# Side-chain choices in a minibinder against a PIN domain-containing protein

The target, a PIN domain-containing protein from the Terrabacteria group: MNQEIIVDTSALIAFFVKSETNHQIAKQYVLNNYHYRWVILETVFDETVTWIRTKISSSASIKIGQILRTEHRYVTISDQDDQAVWEAFCKYDDKKWSYTDCSILVMANRLNICEVFAFDEHIRQMKGLGIICLPNLK

The starting design, a minibinder of 72 residues: GSPFADEAARLIRQRPTSAQIDAVVDSIARRMGLLKWDPEDLYVFMRRLYVAIMTGNEAGARAVVEDAERRQ

The two are predicted to dock like this:
């Protein structure tokens, strides 16, 4: 059985950046759950490589970006899906969910993948919308 | 030949449970000395080996192990 998990920027940064508070948790989760294939949305890719370039280095950003584009399921956002992301962003105007957070919600539904690897409270807030945020820290 | 590749291939023939596959993949990774790899590389190895064994792909399982041995 080939299980898939959508991966949020918070989890990618925790996994790749050894100085991150959640690095050990992210590493342990990944290595205990290798039956999952990662799904990398282009919005998450954008956020991740930009952050790493700014906070770490351009060379690290390029190296990690290459891994994300070649070793996992890389998913672009269609025009139709991007319109749906914009609509979600407008609808949840009482939340502080980024456009990237909304893209995770929309694409989880589009791809029929309810599990999201993340260390972001905004993803956890989506539980009532069918999103399962992993690992379960409580 | 590769004894780890042979081990993975033999496991396929035993019709293993998922738990048995997990245990063997973890054991092979440890005994090959792969725990010192960058976590992403180790993840890709373990996932590829798991999927190959789960799907009965003997040639794929051997290739995953042998490629890792060449990289060392």
């Amino acid at each position: 059985m080939n299980q898939e998990i959508i991966v949020d920027t918070s989890a990618l940064i925790a996994f790749f950046v050894k100085s991150e508070t959640n690095h050990q948790i992210a590493k342990q989760y990944v290595l205990n759950n290798y039956h999952y294939r990662w799904v990398i949305l282009e919005t998450v890719f954008d956020e991740t490589v930009t952050w790493i370039r700014t906070k770490i280095s351009s060379s690290a950003s390029i190296k990690i970006g290459q891994i994300l584009r070649t070793e996992h399921r890389y998913v672009t956002i269609s025009d139709q899906d991007d319109q749906a992301v914009w609509e979600a962003f407008c609808k949840y105007d009482d939340k502080k969910w980024s456009y990237t957070d909304c893209s995770i919600l929309v694409m989880a539904n589009r791809l029929n993948i309810c599990e999201v690897f993340a260390f972001d409270e905004h993803i956890r807030q989506m539980k009532g919308l069918g999103i399962i945020c992993l690992p379960n820290l409580k | 030949g590769s004894p780890f590749a042979d081990e993975a291939a033999r496991l396929i023939r035993q019709r293993p449970t998922s738990a048995q596959i997990d245990a063997v993949v973890d054991s092979i990774a440890r005994r090959m000395g792969l725990l010192k790899w960058d976590p992403e590389d180790l993840y890709v190895f373990m996932r590829r080996l798991y999927v190959a064994i789960m799907t009965g792909n003997e040639a794929g399982a051997r290739a995953v192990v042998e490629d890792a041995e060449r990289r060392q």

The site combined helical residues of the target, including Phe15, Phe16, Leu31 and Ile67, with a loop bearing Tyr34, His35 and Tyr36, the strand that follows it, and another loop bearing Glu71 and His72. The binder's third helix lay across this surface, while its second helix met target Tyr34. All structures and outcomes described here were predicted, and none was measured.

## The third helix and the target's Tyr34 loop

The predicted effect of P39L was weaker binding than in the starting design. Binder Pro39 rested against target Phe15 and Lys27, and leucine kept both contacts while adding Leu31. However, binder Arg47 lost its hydrogen bonds to the backbone of target Tyr34 and His35, suggesting that the local gain disturbed the fit farther along the helix.

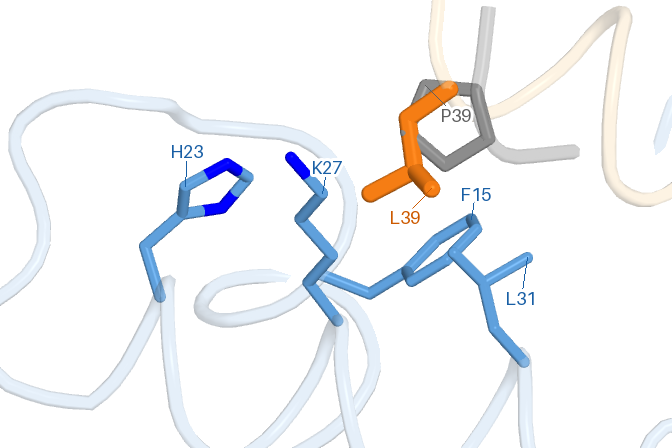
P39L is shown with the old side chain in gray, the new one in orange, and target Phe15, His23, Lys27 and Leu31 in blue. Throughout, dashed lines are the polar contacts of just the one model drawn; the discussion ignores those that don't recur across predictions.

As a variant of the starting design, R47D was predicted to be a far weaker binder. Binder Arg47 had hydrogen-bonded to target Asn2 and the backbone of Tyr34 and His35, while lying against Tyr34, Tyr36 and Arg37. Aspartate, which is short and cannot replace arginine as a hydrogen-bond donor, gave no reliable model of the complex.

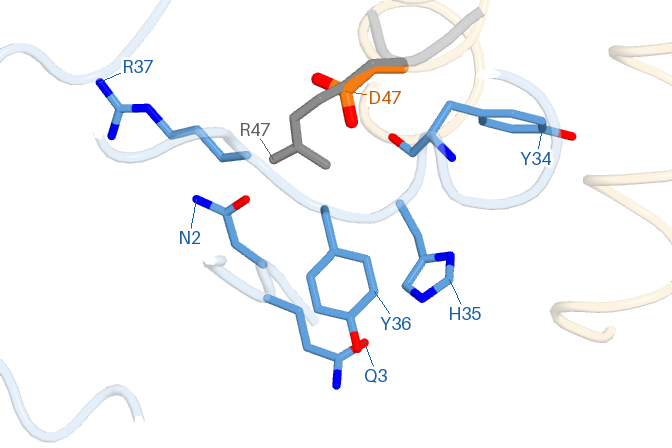
R47D is laid onto the earlier design's pose, near target Asn2, Tyr34, His35, Tyr36 and Arg37.

If the binder took on R47I instead, its engagement with the target was expected to be severely impaired. This variant could not be placed with confidence either. Since neither an acidic nor a hydrophobic residue served, the position probably depended on arginine's reach and hydrogen bonding.

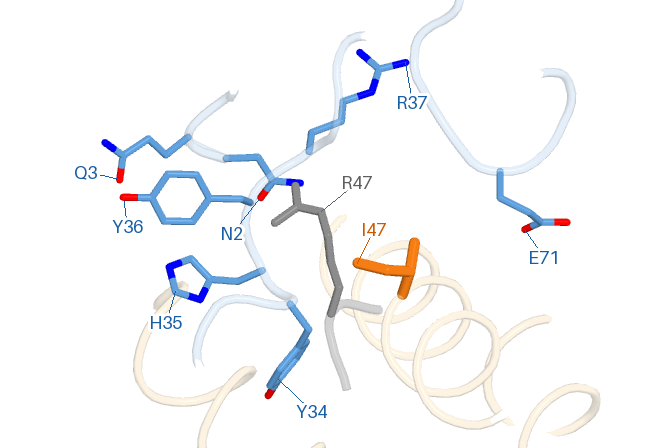
R47I is shown with target Asn2, Tyr34, His35, Tyr36, Arg37 and Glu71.

The V25F variant showed essentially unchanged predicted binding. Like valine, phenylalanine leaned on target Tyr34. New contacts appeared between binder Ile21 and target Tyr34, and between binder Glu40 and target Lys63 and Ile64, but they brought no clear benefit, and valine was retained.

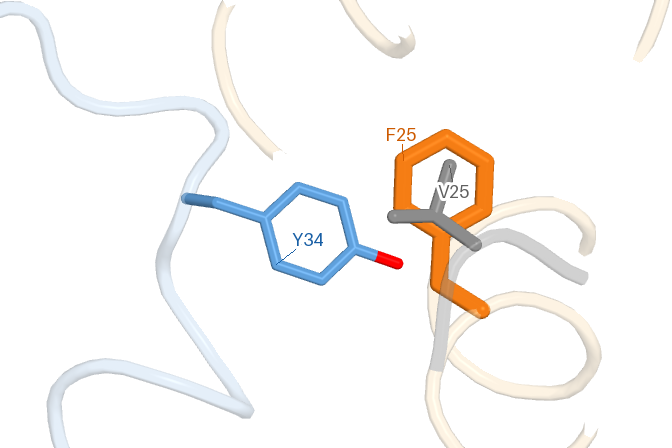
V25F is shown beside target Tyr34, with the old binder laid onto the new pose.

The next mutation was Y43R, and the resulting design was predicted to bind far more loosely. Binder Tyr43 had nestled among target Val30, Tyr34, Trp38 and His72 and hydrogen-bonded to the backbone of Tyr36. With arginine, the binding arrangement became uncertain. A flexible, charged side chain was presumably a poor substitute for a ring in these largely aromatic surroundings.

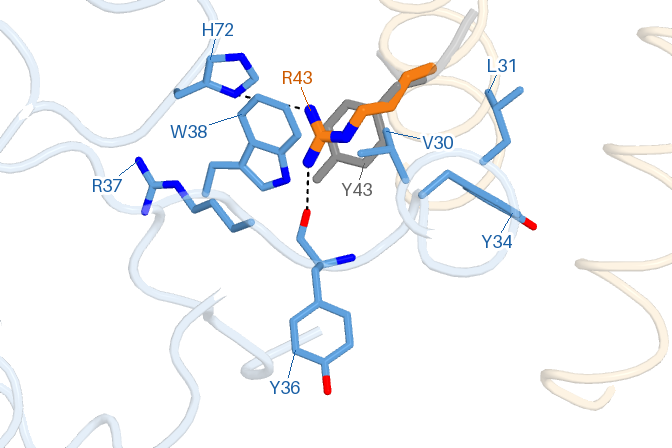
Y43R is shown among target Val30, Tyr34, Tyr36, Trp38 and His72.

For L42F, computed binding deteriorated sharply relative to the starting design. Binder Leu42 had made a hydrophobic contact with target Leu31, whereas the variant found no dependable position on the target. Phenylalanine is also hydrophobic, so its size or shape was the likelier problem.

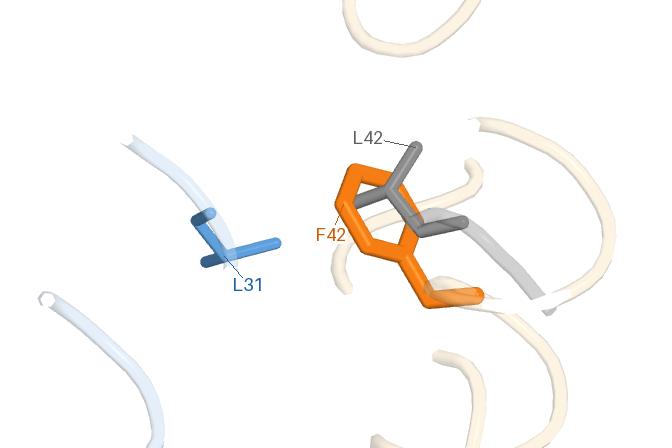
L42F is shown next to target Leu31.

The expected effect of M46V was to weaken binding. Binder Met46 had lain against target Tyr34, and the model with valine was too uncertain for contacts to be read. A short, β-branched side chain may have failed to reach the ring. The starting design remained the best so far.

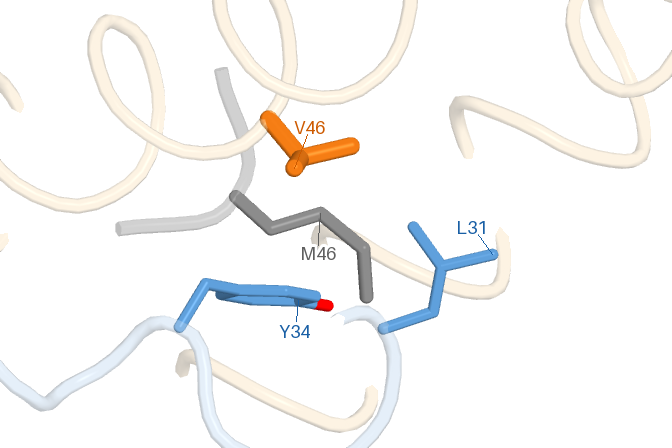
M46V is shown with target Leu31 and Tyr34.

## The flanks at target Glu71, His35 and Phe16

As a variant of the starting design, V44L was predicted to be a stronger binder. Binder Val44 had only grazed target Glu71, whereas leucine, one carbon longer, settled against it. The extra reach probably improved the fit, and leucine's greater preference for helices may have helped. V44L was carried forward.

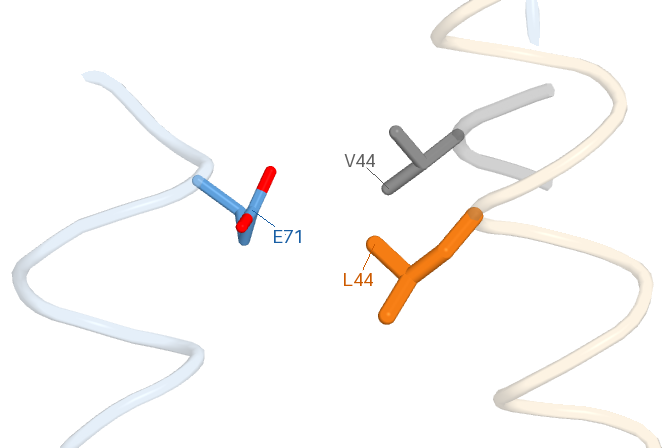
V44L is shown beside target Glu71.

If this binder also took on D22I, its engagement was expected to be greatly enhanced. Binder Asp22 had hydrogen-bonded to target Tyr34 through both backbone and side chain. Isoleucine kept the backbone bond and traded the other for contact with target His35. Binder Asp26 also gained packing against target Tyr34, as did binder Tyr43 against target Phe15. Nonpolar surface apparently suited this edge of the loop better than a carboxylate, and D22I was kept.

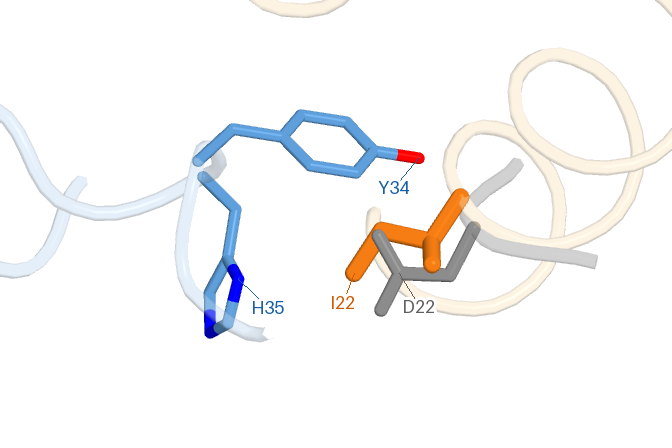
D22I is shown with target Tyr34 and His35.

The E40V variant showed improved predicted binding over the best design so far. In that design, binder Glu40 lay against target Phe15 and Phe16 and formed a salt bridge with Lys63. Valine gave up the bridge but stayed against both rings, and binder Arg47 gained a hydrogen bond to the backbone of target Tyr36. Removing a charge from beside an aromatic patch plausibly outweighed the lost ion pair. E40V joined V44L and D22I.

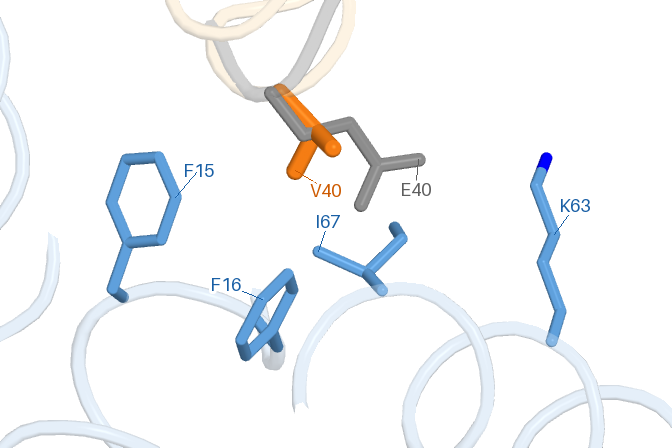
E40V is shown with target Phe15, Phe16, Lys63 and Ile67.

L44F was evaluated on this triple mutant, and the result was a looser predicted binder. Binder Leu44 by now touched target Ile67 as well as Glu71, and phenylalanine touched the same residues, so the contacts did not explain the loss. Leucine, perhaps a better shape for the space, stayed.

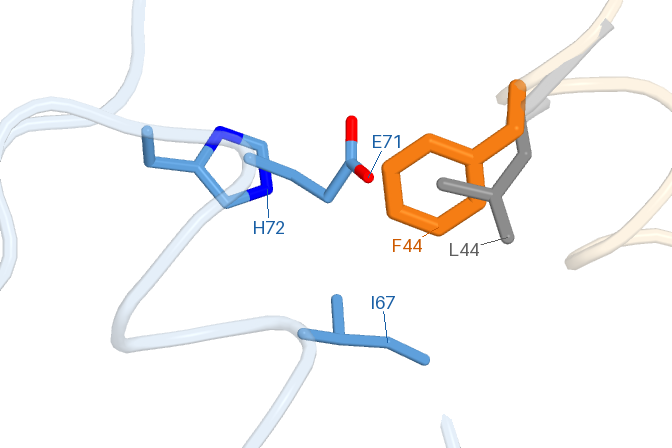
L44F is shown near target Ile67, Glu71 and His72.

For V40Y, modelled binding stayed about level with the best design so far. Tyrosine kept valine's contacts with target Phe15 and Phe16, extended to Trp38, Ile67 and His72, and hydrogen-bonded to His72. Binder Pro39 and Arg47 also gained contact with target Phe15 and Tyr34, respectively. In exchange, binder Asp38 lost its salt bridge to target Lys18, and binder Tyr43 and Leu44 parted from target Phe15 and Ile67. Gains and losses may have cancelled, and valine was kept.

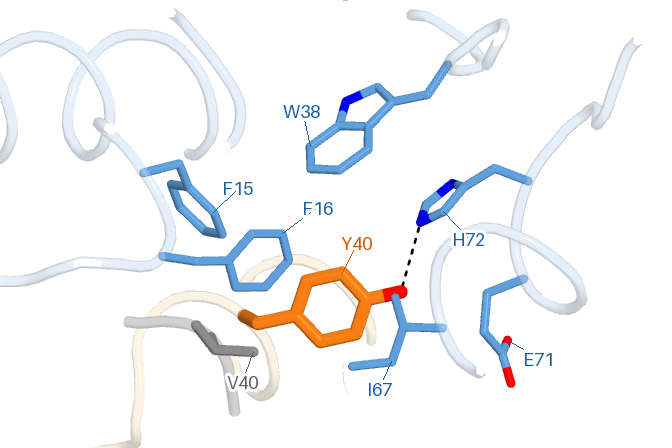
V40Y is shown among target Phe15, Phe16, Trp38, Ile67 and His72.

## Around target Tyr34 and out to the periphery

The predicted effect of V25Y was much weaker binding. Binder Val25 had sat against target Tyr34, but the new tyrosine hardly met it. Bulk alone was an unlikely cause, since phenylalanine had been tolerated here. The hydroxyl may have been hard to accommodate, or the mutations adopted since then may have left less room for a ring.

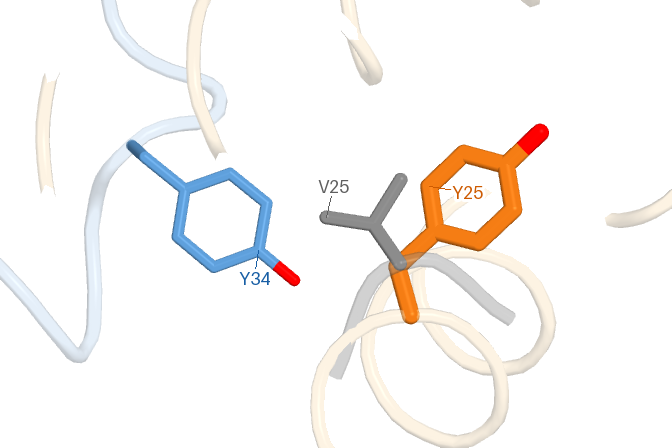
V25Y is shown next to target Tyr34.

As a variant of the best design so far, M46K was predicted to be about equally effective, and it was not adopted. Lysine lay along target Tyr34 as methionine had. Together with the loss on changing to valine, this suggested that binder position 46 needed a long, flexible chain and could tolerate a charged tip.

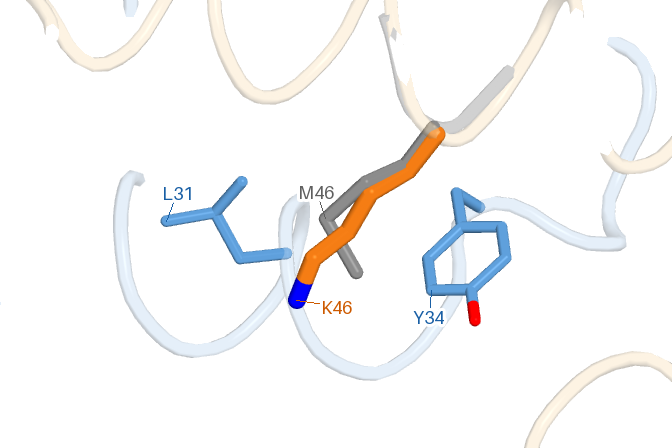
M46K is shown beside target Leu31 and Tyr34.

If the binder took on N57D, its engagement was expected to be largely preserved. Neither asparagine nor aspartate at this binder loop position made lasting contact with the target, which probably explained the indifference. Asparagine remained.

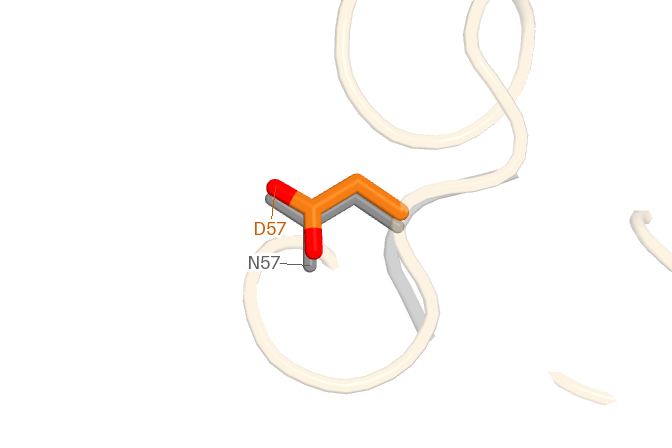
N57D is shown with no target residue close enough to be drawn.

The Y50F variant showed about the same predicted binding as the best design so far. Both rings rested on target Tyr34 and His35, implying that the hydroxyl of binder Tyr50 contributed little. The mutation was not carried forward.

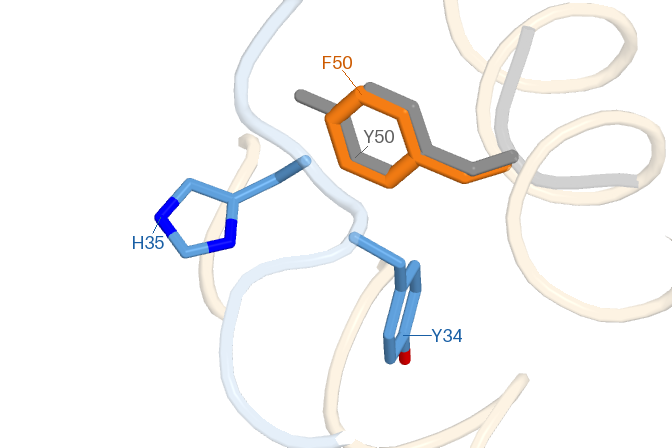
Y50F is shown with target Tyr34 and His35.

When R48H was evaluated, the resulting binder was computed to be about as tight as the best design so far. The salt bridge from binder Arg48 to target Glu71 became a hydrogen bond from histidine. A polar partner seemed sufficient for that carboxylate, and arginine was left in place.

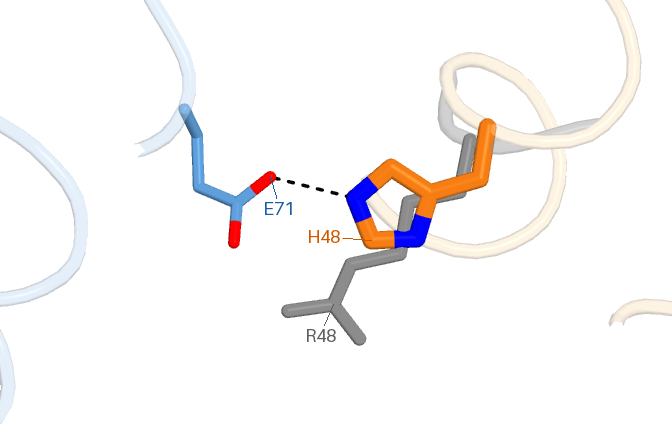
R48H is shown next to target Glu71.

For D26L, predicted binding deteriorated. Binder Asp26 had both hydrogen-bonded to target Tyr34 and pressed against it, whereas leucine made only glancing contact. A new hydrogen bond between binder Tyr43 and target His72 evidently did not compensate. The polar contact at position 26 appeared to matter, and aspartate was retained.

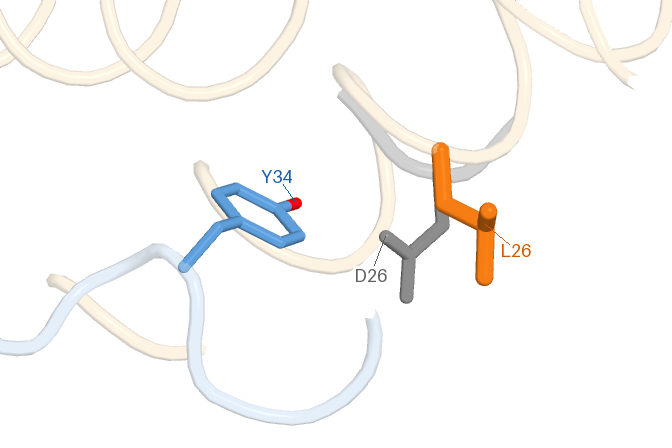
D26L is shown beside target Tyr34.

The expected effect of D38N was binding neither appreciably stronger nor weaker. Binder Asp38, in a loop, had formed a salt bridge with target Lys18, while asparagine had no persistent partner. The bridge was probably worth little, as is common where water competes for charged groups, and the mutation was not kept.

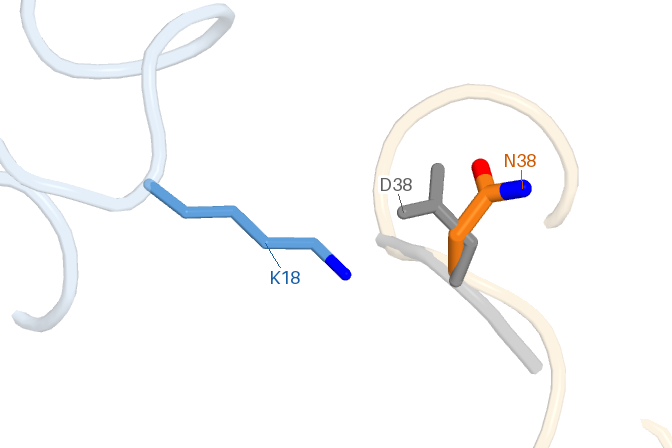
D38N is shown near target Lys18.

## The interface as a whole

The best design overall carried D22I, E40V and V44L, and it was predicted to bind far better than the starting design, with a confidently modelled interface.

Its sequence was: GSPFADEAARLIRQRPTSAQIIAVVDSIARRMGLLKWDPVDLYLFMRRLYVAIMTGNEAGARAVVEDAERRQ

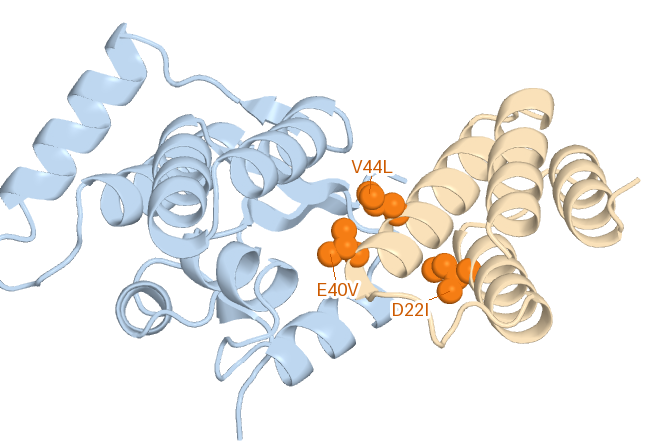
The final complex is shown with the target in pale blue, the binder in pale orange, and the side chains that differ from the start as orange spheres.

The predictions favored a binder anchored by its third helix, with Leu42 against target Leu31, Tyr43 among the target's aromatic residues, and Arg47 hydrogen-bonded to the backbone of target Tyr34, His35 and Tyr36. Around target Tyr34, they favored a long side chain at binder position 46, a hydrogen-bonding aspartate at 26 and valine at 25, with either tyrosine or phenylalanine at 50.

On the flanks, they favored aliphatic side chains of moderate size: isoleucine at binder position 22 against target His35, valine at 40 against target Phe15 and Phe16 (where tyrosine did about as well), and leucine at 44 against target Ile67 and Glu71. Salt bridges from binder positions 38, 40 and 48 each appeared dispensable.

The changes to avoid, according to the predictions, were replacing binder Tyr43 with arginine, Arg47 with aspartate or isoleucine, or Met46 with valine, and placing phenylalanine at 42 or 44, tyrosine at 25, or leucine at 26 or 39. Added contacts alone did not ensure better predicted binding, and the favored mutations were those that fitted their own patch while leaving the anchoring residues engaged.